# Engineering a nanobody against a DUF6504 protein

The target is a DUF6504 domain-containing protein from the Microgenomates group.

Target sequence: MYEEINERVTVVAVFKNGHALPYLFNWRGRKYRVEEVNLEHEERRGDELLFCYSISAGGNAYELSFNNRHLVWTLERVWQ

Starting nanobody, numbered sequentially along the chain: QVQLQESGGGLVQPGGSLRLSCAASGRIPSSYGMSWFRQAPGKEREFVAVASWSGGRTFYADSVQGRFTVSRDDAKNTVYLQMNSLKPEDTAVYYCAIGRFGRKEKFMDYWGQGTQVTVSA

Here is the predicted structure of the unmutated complex.
Amino acid sequence: MYEEINERVTVVAVFKNGHALPYLFNWRGRKYRVEEVNLEHEERRGDELLFCYSISAGGNAYELSFNNRHLVWTLERVWQ
Amino acid sequence: QVQLQESGGGLVQPGGSLRLSCAASGRIPSSYGMSWFRQAPGKEREFVAVASWSGGRTFYADSVQGRFTVSRDDAKNTVYLQMNSLKPEDTAVYYCAIGRFGRKEKFMDYWGQGTQVTVSA
């Protein structure tokens, strides 16, 4: 069962050769350690490109997106 | 609704190579990954490899890293698994699957029926 969230989140990420890799995210005052990246994909919304990450943390799955134009991260959905 | 059909399995000697194909009928959302899983007799089904449909990184299980390569042909709606340097422990039924959380069996939306790969002298 998953839930659409669509909330801005704070992410600690490493950038190497133009590629972001998320390590931690803060959502609703709680910190989540990224345990595994399960899938990466790109999504185009209008003229913007989002870098999307399906990740595992604490037994749950999350989808994060990074908008590199505005330098913001969004928690798109949670899977429990 | 998407249907997946694997092909290309067979019997091969250790050190040999085999290429599996997974053809999808229907449109695959760009946010999905196409994954390979395998199940050896008496074992749990395990992740092998995933490629995203819209770009991004490929991922491999540690046991196949450097030996297996996943690729796709968008025009044919098909994903390939090139298996090189095959070992007897690679013997399994290989499954194609698609879903949003590519490495995790429980998050797969559609599964193929499987193709047998046997590595034996």
């Amino acid at each position: 069962m998953y839930e659409e969230i669509n909330e801005r989140v704070t992410v600690v990420a490493v950038f190497k050769n133009g590629h972001a890799l998320p390590y931690l995210f803060n959502w609703r005052g709680r910190k989540y350690r990224v345990e595994e990246v399960n899938l990466e994909h790109e999504e185009r919304r209008g003229d913007e490109l989002l870098f999307c990450y399906s990740i595992s943390a604490g037994g749950n799955a999350y989808e994060l997106s990074f908008n590199n134009r505005h330098l913001v991260w969004t928690l798109e959905r949670v899977w429990q | 609704q998407v249907q997946l059909q694997e092909s290309g399995g067979g019997l091969v000697q250790p050190g040999g190579s085999l290429r599996l194909s997974c053809a999808a009928s229907g449109r695959i959302p760009s946010s999905y990954g196409m994954s390979w899983f395998r199940q050896a007799p008496g074992k749990e089904r395990e992740f092998v490899a995933v490629a995203s449909w819209s770009g991004g990184r490929t991922f491999y299980a540690d046991s196949v890293q450097g030996r297996f390569t996943v690729s796709r042909d968008d025009a044919k709606n098909t994903v390939y698994l090139q298996m090189n340097s095959l070992k007897p422990e690679d013997t399994a039924v290989y499954y194609c699957a698609i879903g949003r959380f590519g490495r995790k069996e429980k998050f797969m939306d559609y599964w193929g029926q499987g193709t047998q790969v046997t590595v034996s002298a």

All structures and binding outcomes described here are computed predictions, not measurements.

## Trial 1: Gly33Ala, Ser54Thr, Phe101Glu

Together, Gly33Ala, Ser54Thr and Phe101Glu are predicted to impair binding severely. In the starting nanobody, Gly33 of CDR1 grazes target Leu39, Ser54 of CDR2 hydrogen-bonds to the backbone of target Glu42, and Phe101 of CDR3 rests on target Ala61 and Trp79.

The variant cannot be placed reliably on the target, so its contacts are unknown. Burying a carboxylate against a nonpolar patch is probably costly, but any of these replacements could contribute. The starting design remains the current lead.

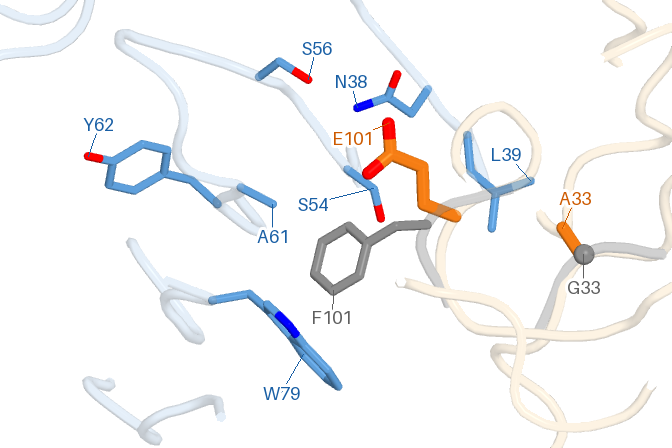
Phe101Glu and Gly33Ala are laid onto the earlier pose, with old side chains in gray, new ones in orange and target residues, including Leu39, Ala61 and Trp79, in blue. Throughout, dashed lines are the polar contacts of just the one model drawn; only those that persist from model to model count as bonds in the text.

## Trial 2: Ser31Asn, Arg57Met, Phe107Asp

Predicted affinity is far lower with Ser31Asn, Arg57Met and Phe107Asp, and none is kept. In the current lead, Ser31 touches target His41, while Arg57 lies against target His19 and forms a salt bridge with target Glu40. Binder Phe107 covers target Ala61 and Trp79.

No dependable binding arrangement emerges. Methionine cannot preserve the salt bridge, and aspartate is a poor substitute for an aromatic ring, so either might explain the loss.

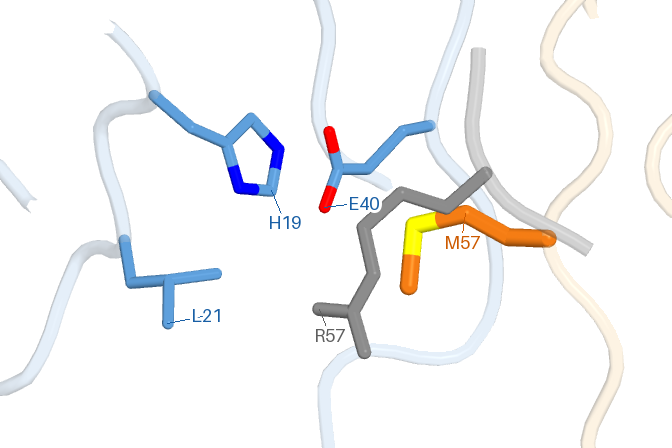
Arg57Met is shown with target His19, Leu21 and Glu40.

## Trial 3: Gly55Asn

Gly55Asn is predicted to be harmless but brings no clear gain, so the glycine stays. This CDR2 residue only skims target Glu40 and His41. The asparagine reaches target Glu42, while binder Ser52 loses its packing against target His41. These small changes may cancel out.

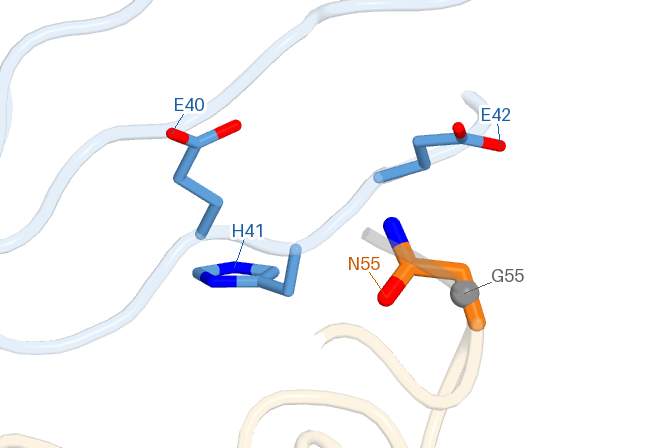
Gly55Asn appears beside target Glu40, His41 and Glu42.

## Trial 4: Gly56Asn, Arg57Glu, Phe107Tyr

The combination of Gly56Asn, Arg57Glu and Phe107Tyr is expected to hurt badly and is dropped. Binder Gly56 lies at the fringe of target Glu40, the salt-bridge partner of binder Arg57.

The variant has no trustworthy pose. Reversing the charge at position 57 plausibly turns attraction into repulsion, although the new side chain at 56 and the hydroxyl at 107 cannot be ruled out.

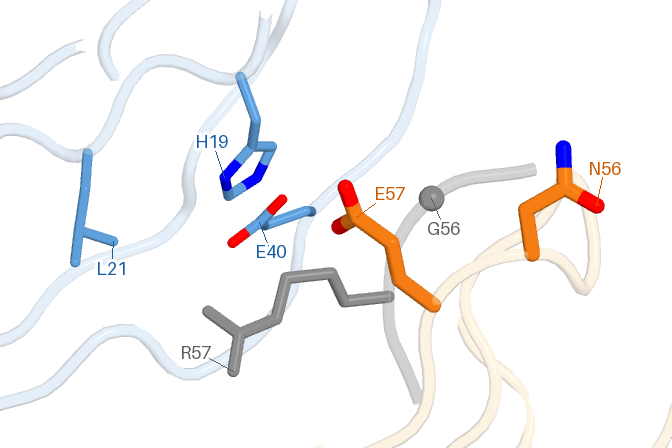
Arg57Glu and Gly56Asn are overlaid on the earlier pose near target His19, Leu21 and Glu40.

## Trial 5: Ser31Gly, Ser54Arg, Arg100Asn

With Ser31Gly, Ser54Arg and Arg100Asn, predicted affinity is essentially unchanged, and the current lead stands. Binder Gly31 keeps little of the contact with target His41, and Arg54 bonds to target Glu42 backbone to backbone.

Binder Asn100 retains a backbone hydrogen bond to target Ser54. It gives up the arginine's salt bridge with target Glu63 but also removes a positive charge from beside target Arg77, so lost attraction and relieved repulsion may balance.

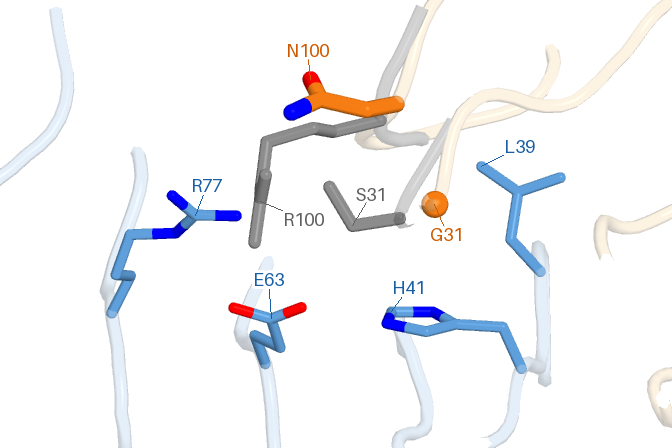
Arg100Asn and Ser31Gly are drawn with target His41, Glu63 and Arg77.

## Trial 6: Ser30Ala, Arg57Leu, Phe101Ile

Ser30Ala, Arg57Leu and Phe101Ile are predicted to be very harmful as a set and are discarded. Binder Ser30 hardly meets target His41, so suspicion falls on the other positions, though there is no reliable complex to inspect. Leucine cannot pair with the charge of target Glu40, and branched isoleucine may fit target Ala61 and Trp79 less well than a flat ring.

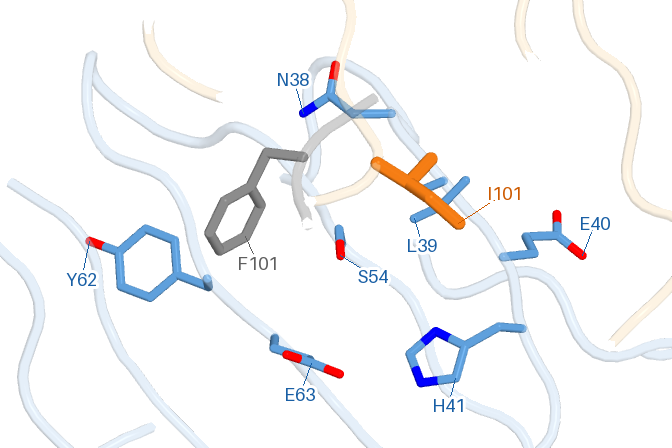
Phe101Ile is laid onto the earlier pose among target Asn38, Leu39, Ser54 and Tyr62.

## Trial 7: Gly33Trp, Phe101Leu, Arg103Asn

Making Gly33Trp, Phe101Leu and Arg103Asn gives much lower predicted affinity, leaving the current lead in place. Binder Arg103 lies along target Glu36 and Asn38 and forms a salt bridge with the glutamate, which asparagine cannot do. The variant also loses the ring at 101 and adds great bulk near target Leu39. Its placement is uncertain, and these possible causes cannot be separated.

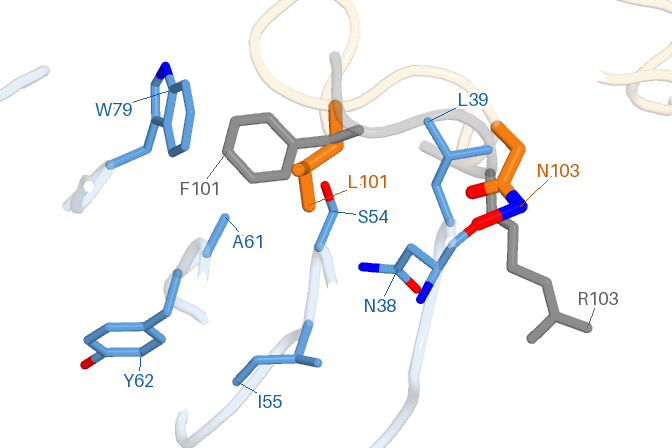
Phe101Leu and Arg103Asn are shown with target Asn38, Leu39, Ala61 and Trp79.

## Trial 8: Gly33Asn

Gly33Asn is predicted to impair binding greatly and is not kept. With no other change, replacing the glycine beside target Leu39 leaves no convincing pose. The position may lack room for a side chain or need a backbone shape that favors glycine. Either explanation also fits the alanine and tryptophan variants of trials 1 and 7, which weakens the case against their accompanying replacements.

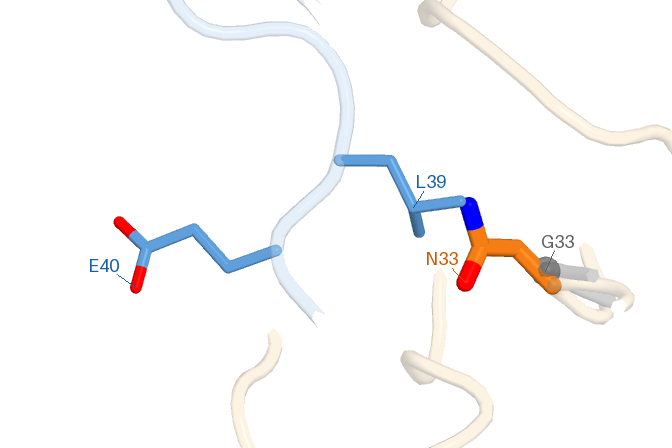
Gly33Asn is overlaid on the earlier pose beside target Leu39 and Glu40.

## Trial 9: Ser31Arg

Ser31Arg is predicted to improve binding greatly, and the variant becomes the current lead. The serine touches only target His41. Arginine keeps that contact and extends to form salt bridges with target Glu43, Glu63 and Glu76. Attraction to this acidic cluster apparently outweighs the nearby positive charge of target Arg45.

CDR2 also adjusts. Binder Trp53 settles against target His41 and Glu43, and Arg57 gains a backbone-to-backbone hydrogen bond with target Glu40. Meanwhile, binder Ser54 loses its bond to target Glu42.

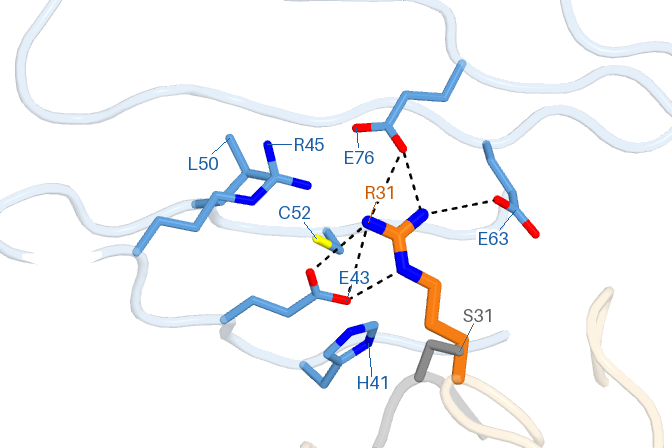
Ser31Arg is drawn with target His41, Glu43, Arg45, Glu63 and Glu76.

## Trial 10: Phe101His

Phe101His is expected to make little difference, so the current lead is retained. In that design, Phe101 has broad contacts that include target Tyr2, Ala61, Tyr62 and Trp79. Histidine packs more narrowly, against target Asn38 and Ala61, and hydrogen-bonds to target Asn38 and Ser56. The polar ring seems to recover through hydrogen bonding what it loses in packing.

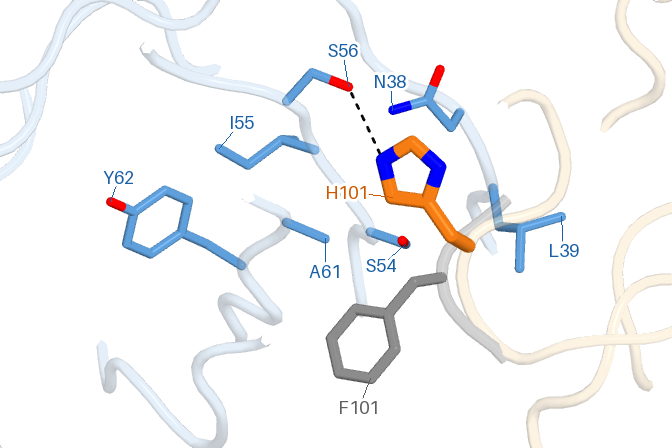
Phe101His appears among target Asn38, Ser54, Ser56 and Ala61.

## Trial 11: Val50Ile, Ser54Gly, Arg103Lys

Val50Ile, Ser54Gly and Arg103Lys are together predicted to be helpful, and all enter the current lead. Binder Ile50 touches target Leu39 just as valine does. Lys103 reproduces the arginine's contacts, including the salt bridge with target Glu36 and a hydrogen bond to the backbone of target Val37. Binder Gly54 loses only a faint contact with target Glu42. The contacts do not explain the gain.

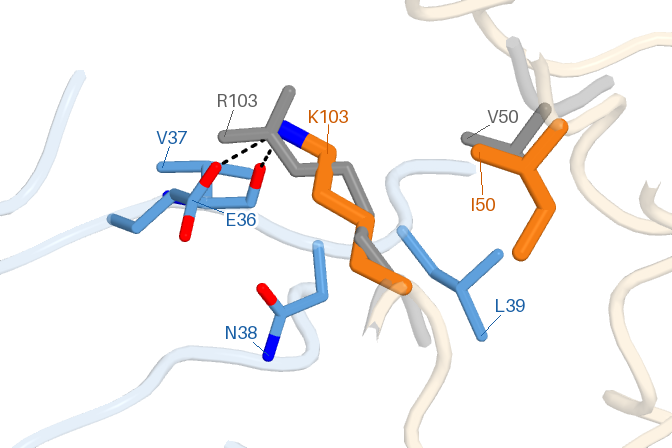
Arg103Lys and Val50Ile are shown along target Glu36, Val37, Asn38 and Leu39.

## Trial 12: Ile50Val, Phe101His, Phe107Trp

Predicted affinity is higher with Ile50Val, Phe101His and Phe107Trp, making this variant the current lead. The restored Val50 still meets target Leu39. Binder His101 covers less surface than phenylalanine but stays against target Ala61 and Trp79 and hydrogen-bonds to target Ser54.

Binder Trp107 keeps the contacts with target Ala61 and Trp79 and spreads onto target Asn60 and Gln80. Its larger ring is a plausible contributor, but this replacement is not tested alone.

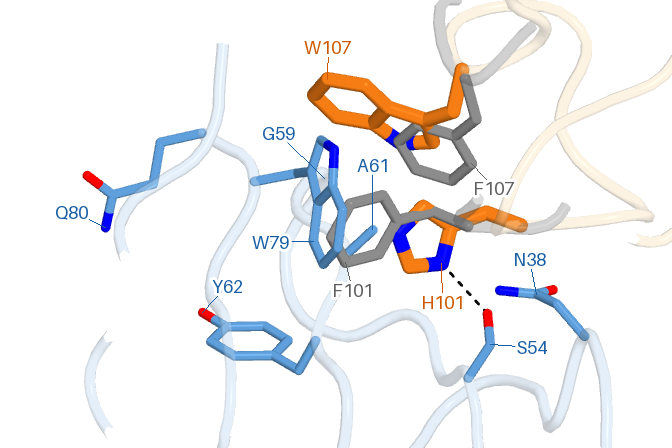
Phe101His and Phe107Trp are drawn with target Ser54, Ala61, Trp79 and Gln80.

## Trial 13: Arg31Ser

The reversion Arg31Ser is expected to hurt greatly, so arginine stays. Serine still touches target His41, but the salt bridges to the acidic cluster disappear. Binder Trp53 also parts from target His41 and Glu43, and Val50 from target Leu39. This mirrors trial 9 and suggests that Arg31 both pairs charges and supports neighboring contacts.

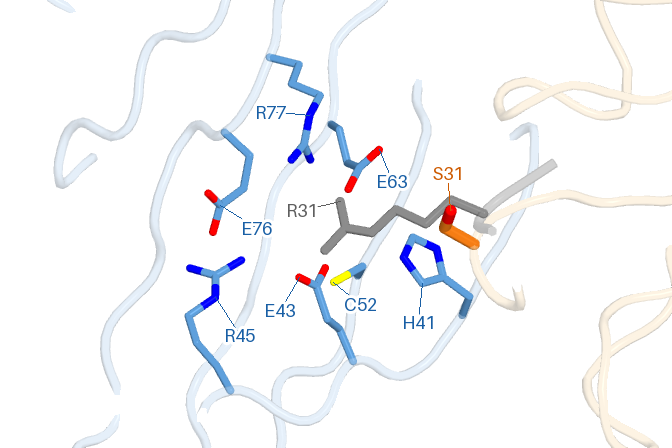
Arg31Ser appears with target His41, Glu43, Glu63 and Glu76.

## Trial 14: Arg57Asn, Phe59Tyr, Arg100Ser

Combining Arg57Asn, Phe59Tyr and Arg100Ser is predicted to be very harmful, and the current lead is unchanged. Binder Asn57 hydrogen-bonds to target Glu40 but loses the salt bridge. Phe59 lies along the target strand from Val37 to Glu40, whereas Tyr59 meets only target Asn38. Binder Ser100 gives up the salt bridge with target Glu63.

Since trial 5 tolerates losing Arg100, albeit in an earlier design, the CDR2 replacements are the likelier causes.

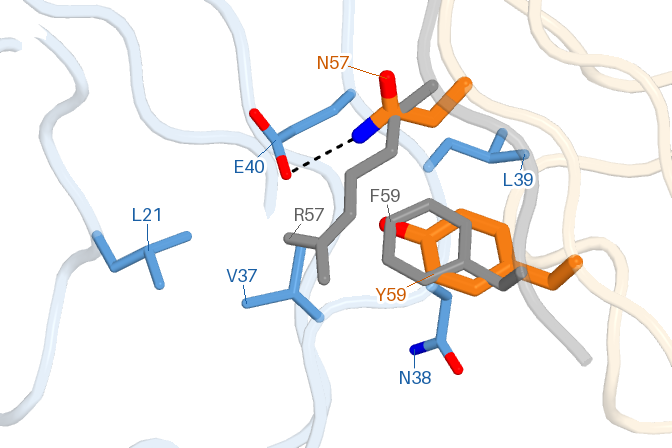
Phe59Tyr and Arg57Asn are shown with target Leu21 and Val37 through Glu40.

## Trial 15: Arg31Lys, Ser52Ala, Gly56Gln

Arg31Lys, Ser52Ala and Gly56Gln give far lower predicted affinity and are not carried forward. Binder Lys31 pairs with target Glu43 but no longer with Glu63 or Glu76, perhaps because its amino group cannot span the cluster as arginine's broad guanidinium group does.

Binder Ala52 touches target Leu39 but lacks the serine's hydrogen bond to the backbone of target Glu40, and Gln56 merely brushes target Glu42. The loss therefore cannot be assigned to lysine alone.

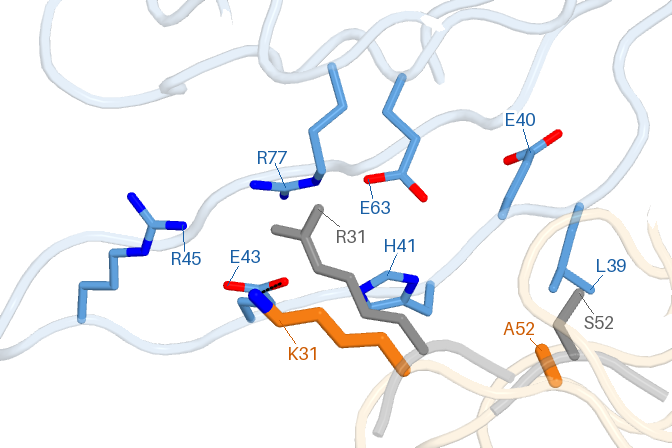
Arg31Lys and Ser52Ala are drawn with target Leu39, Glu40, Glu43 and Glu63.

## Trial 16: Gly102Leu

Gly102Leu is predicted to impair binding and is set aside. This CDR3 glycine makes only glancing contact with target Asn38 and Leu39. Leucine presses against target Glu36, Ser54 and Ile55, but the nanobody shifts, and its Arg31 loses both the packing with target His41 and the salbridge to target Glu76. Making room for the side chain seems to cost more than its new contacts return.

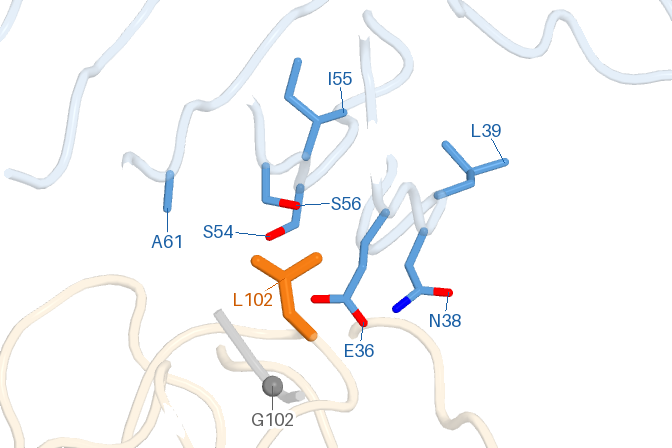
Gly102Leu appears among target Glu36, Asn38, Leu39, Ser54 and Ile55.

## The resulting design

The best design is the one from trial 12, with far higher predicted affinity than the starting nanobody. It carries Ser31Arg, Ser54Gly, Phe101His, Arg103Lys and Phe107Trp.

Final sequence: QVQLQESGGGLVQPGGSLRLSCAASGRIPSRYGMSWFRQAPGKEREFVAVASWGGGRTFYADSVQGRFTVSRDDAKNTVYLQMNSLKPEDTAVYYCAIGRHGKKEKWMDYWGQGTQVTVSA

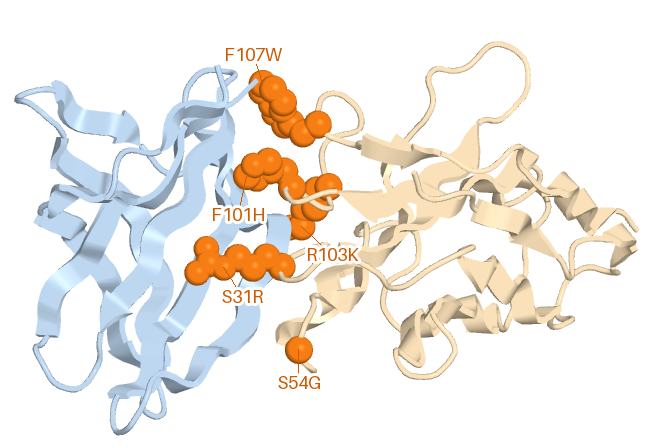
The whole final complex shows the target in pale blue and the binder in pale orange, with side chains that differ from the start as orange spheres.

## What this target wants from a binder

The predictions favor positive side chains that reach the glutamates on the target's strands. The clearest case is binder Arg31, which engages target Glu43, Glu63 and Glu76. Less direct evidence supports Arg57 opposite target Glu40 and lysine or arginine at 103 near target Glu36. The charge at binder position 100, close to target Arg77, appears less important.

They also favor rings over target Ala61 and Trp79: phenylalanine or histidine at binder position 101, and phenylalanine or, perhaps better, tryptophan at 107. In CDR2, the best design uses Val50, Trp53 and Phe59 to cover the target from Val37 to Glu43, while binder Ser52 hydrogen-bonds to the target backbone.

The predictions argue against shortening binder Arg31 to serine or adding bulk at Gly33 and Gly102, even though these glycines scarcely contact the target. Acidic residues at binder positions 57, 101 and 107 also look best avoided, although that evidence comes only from combined replacements.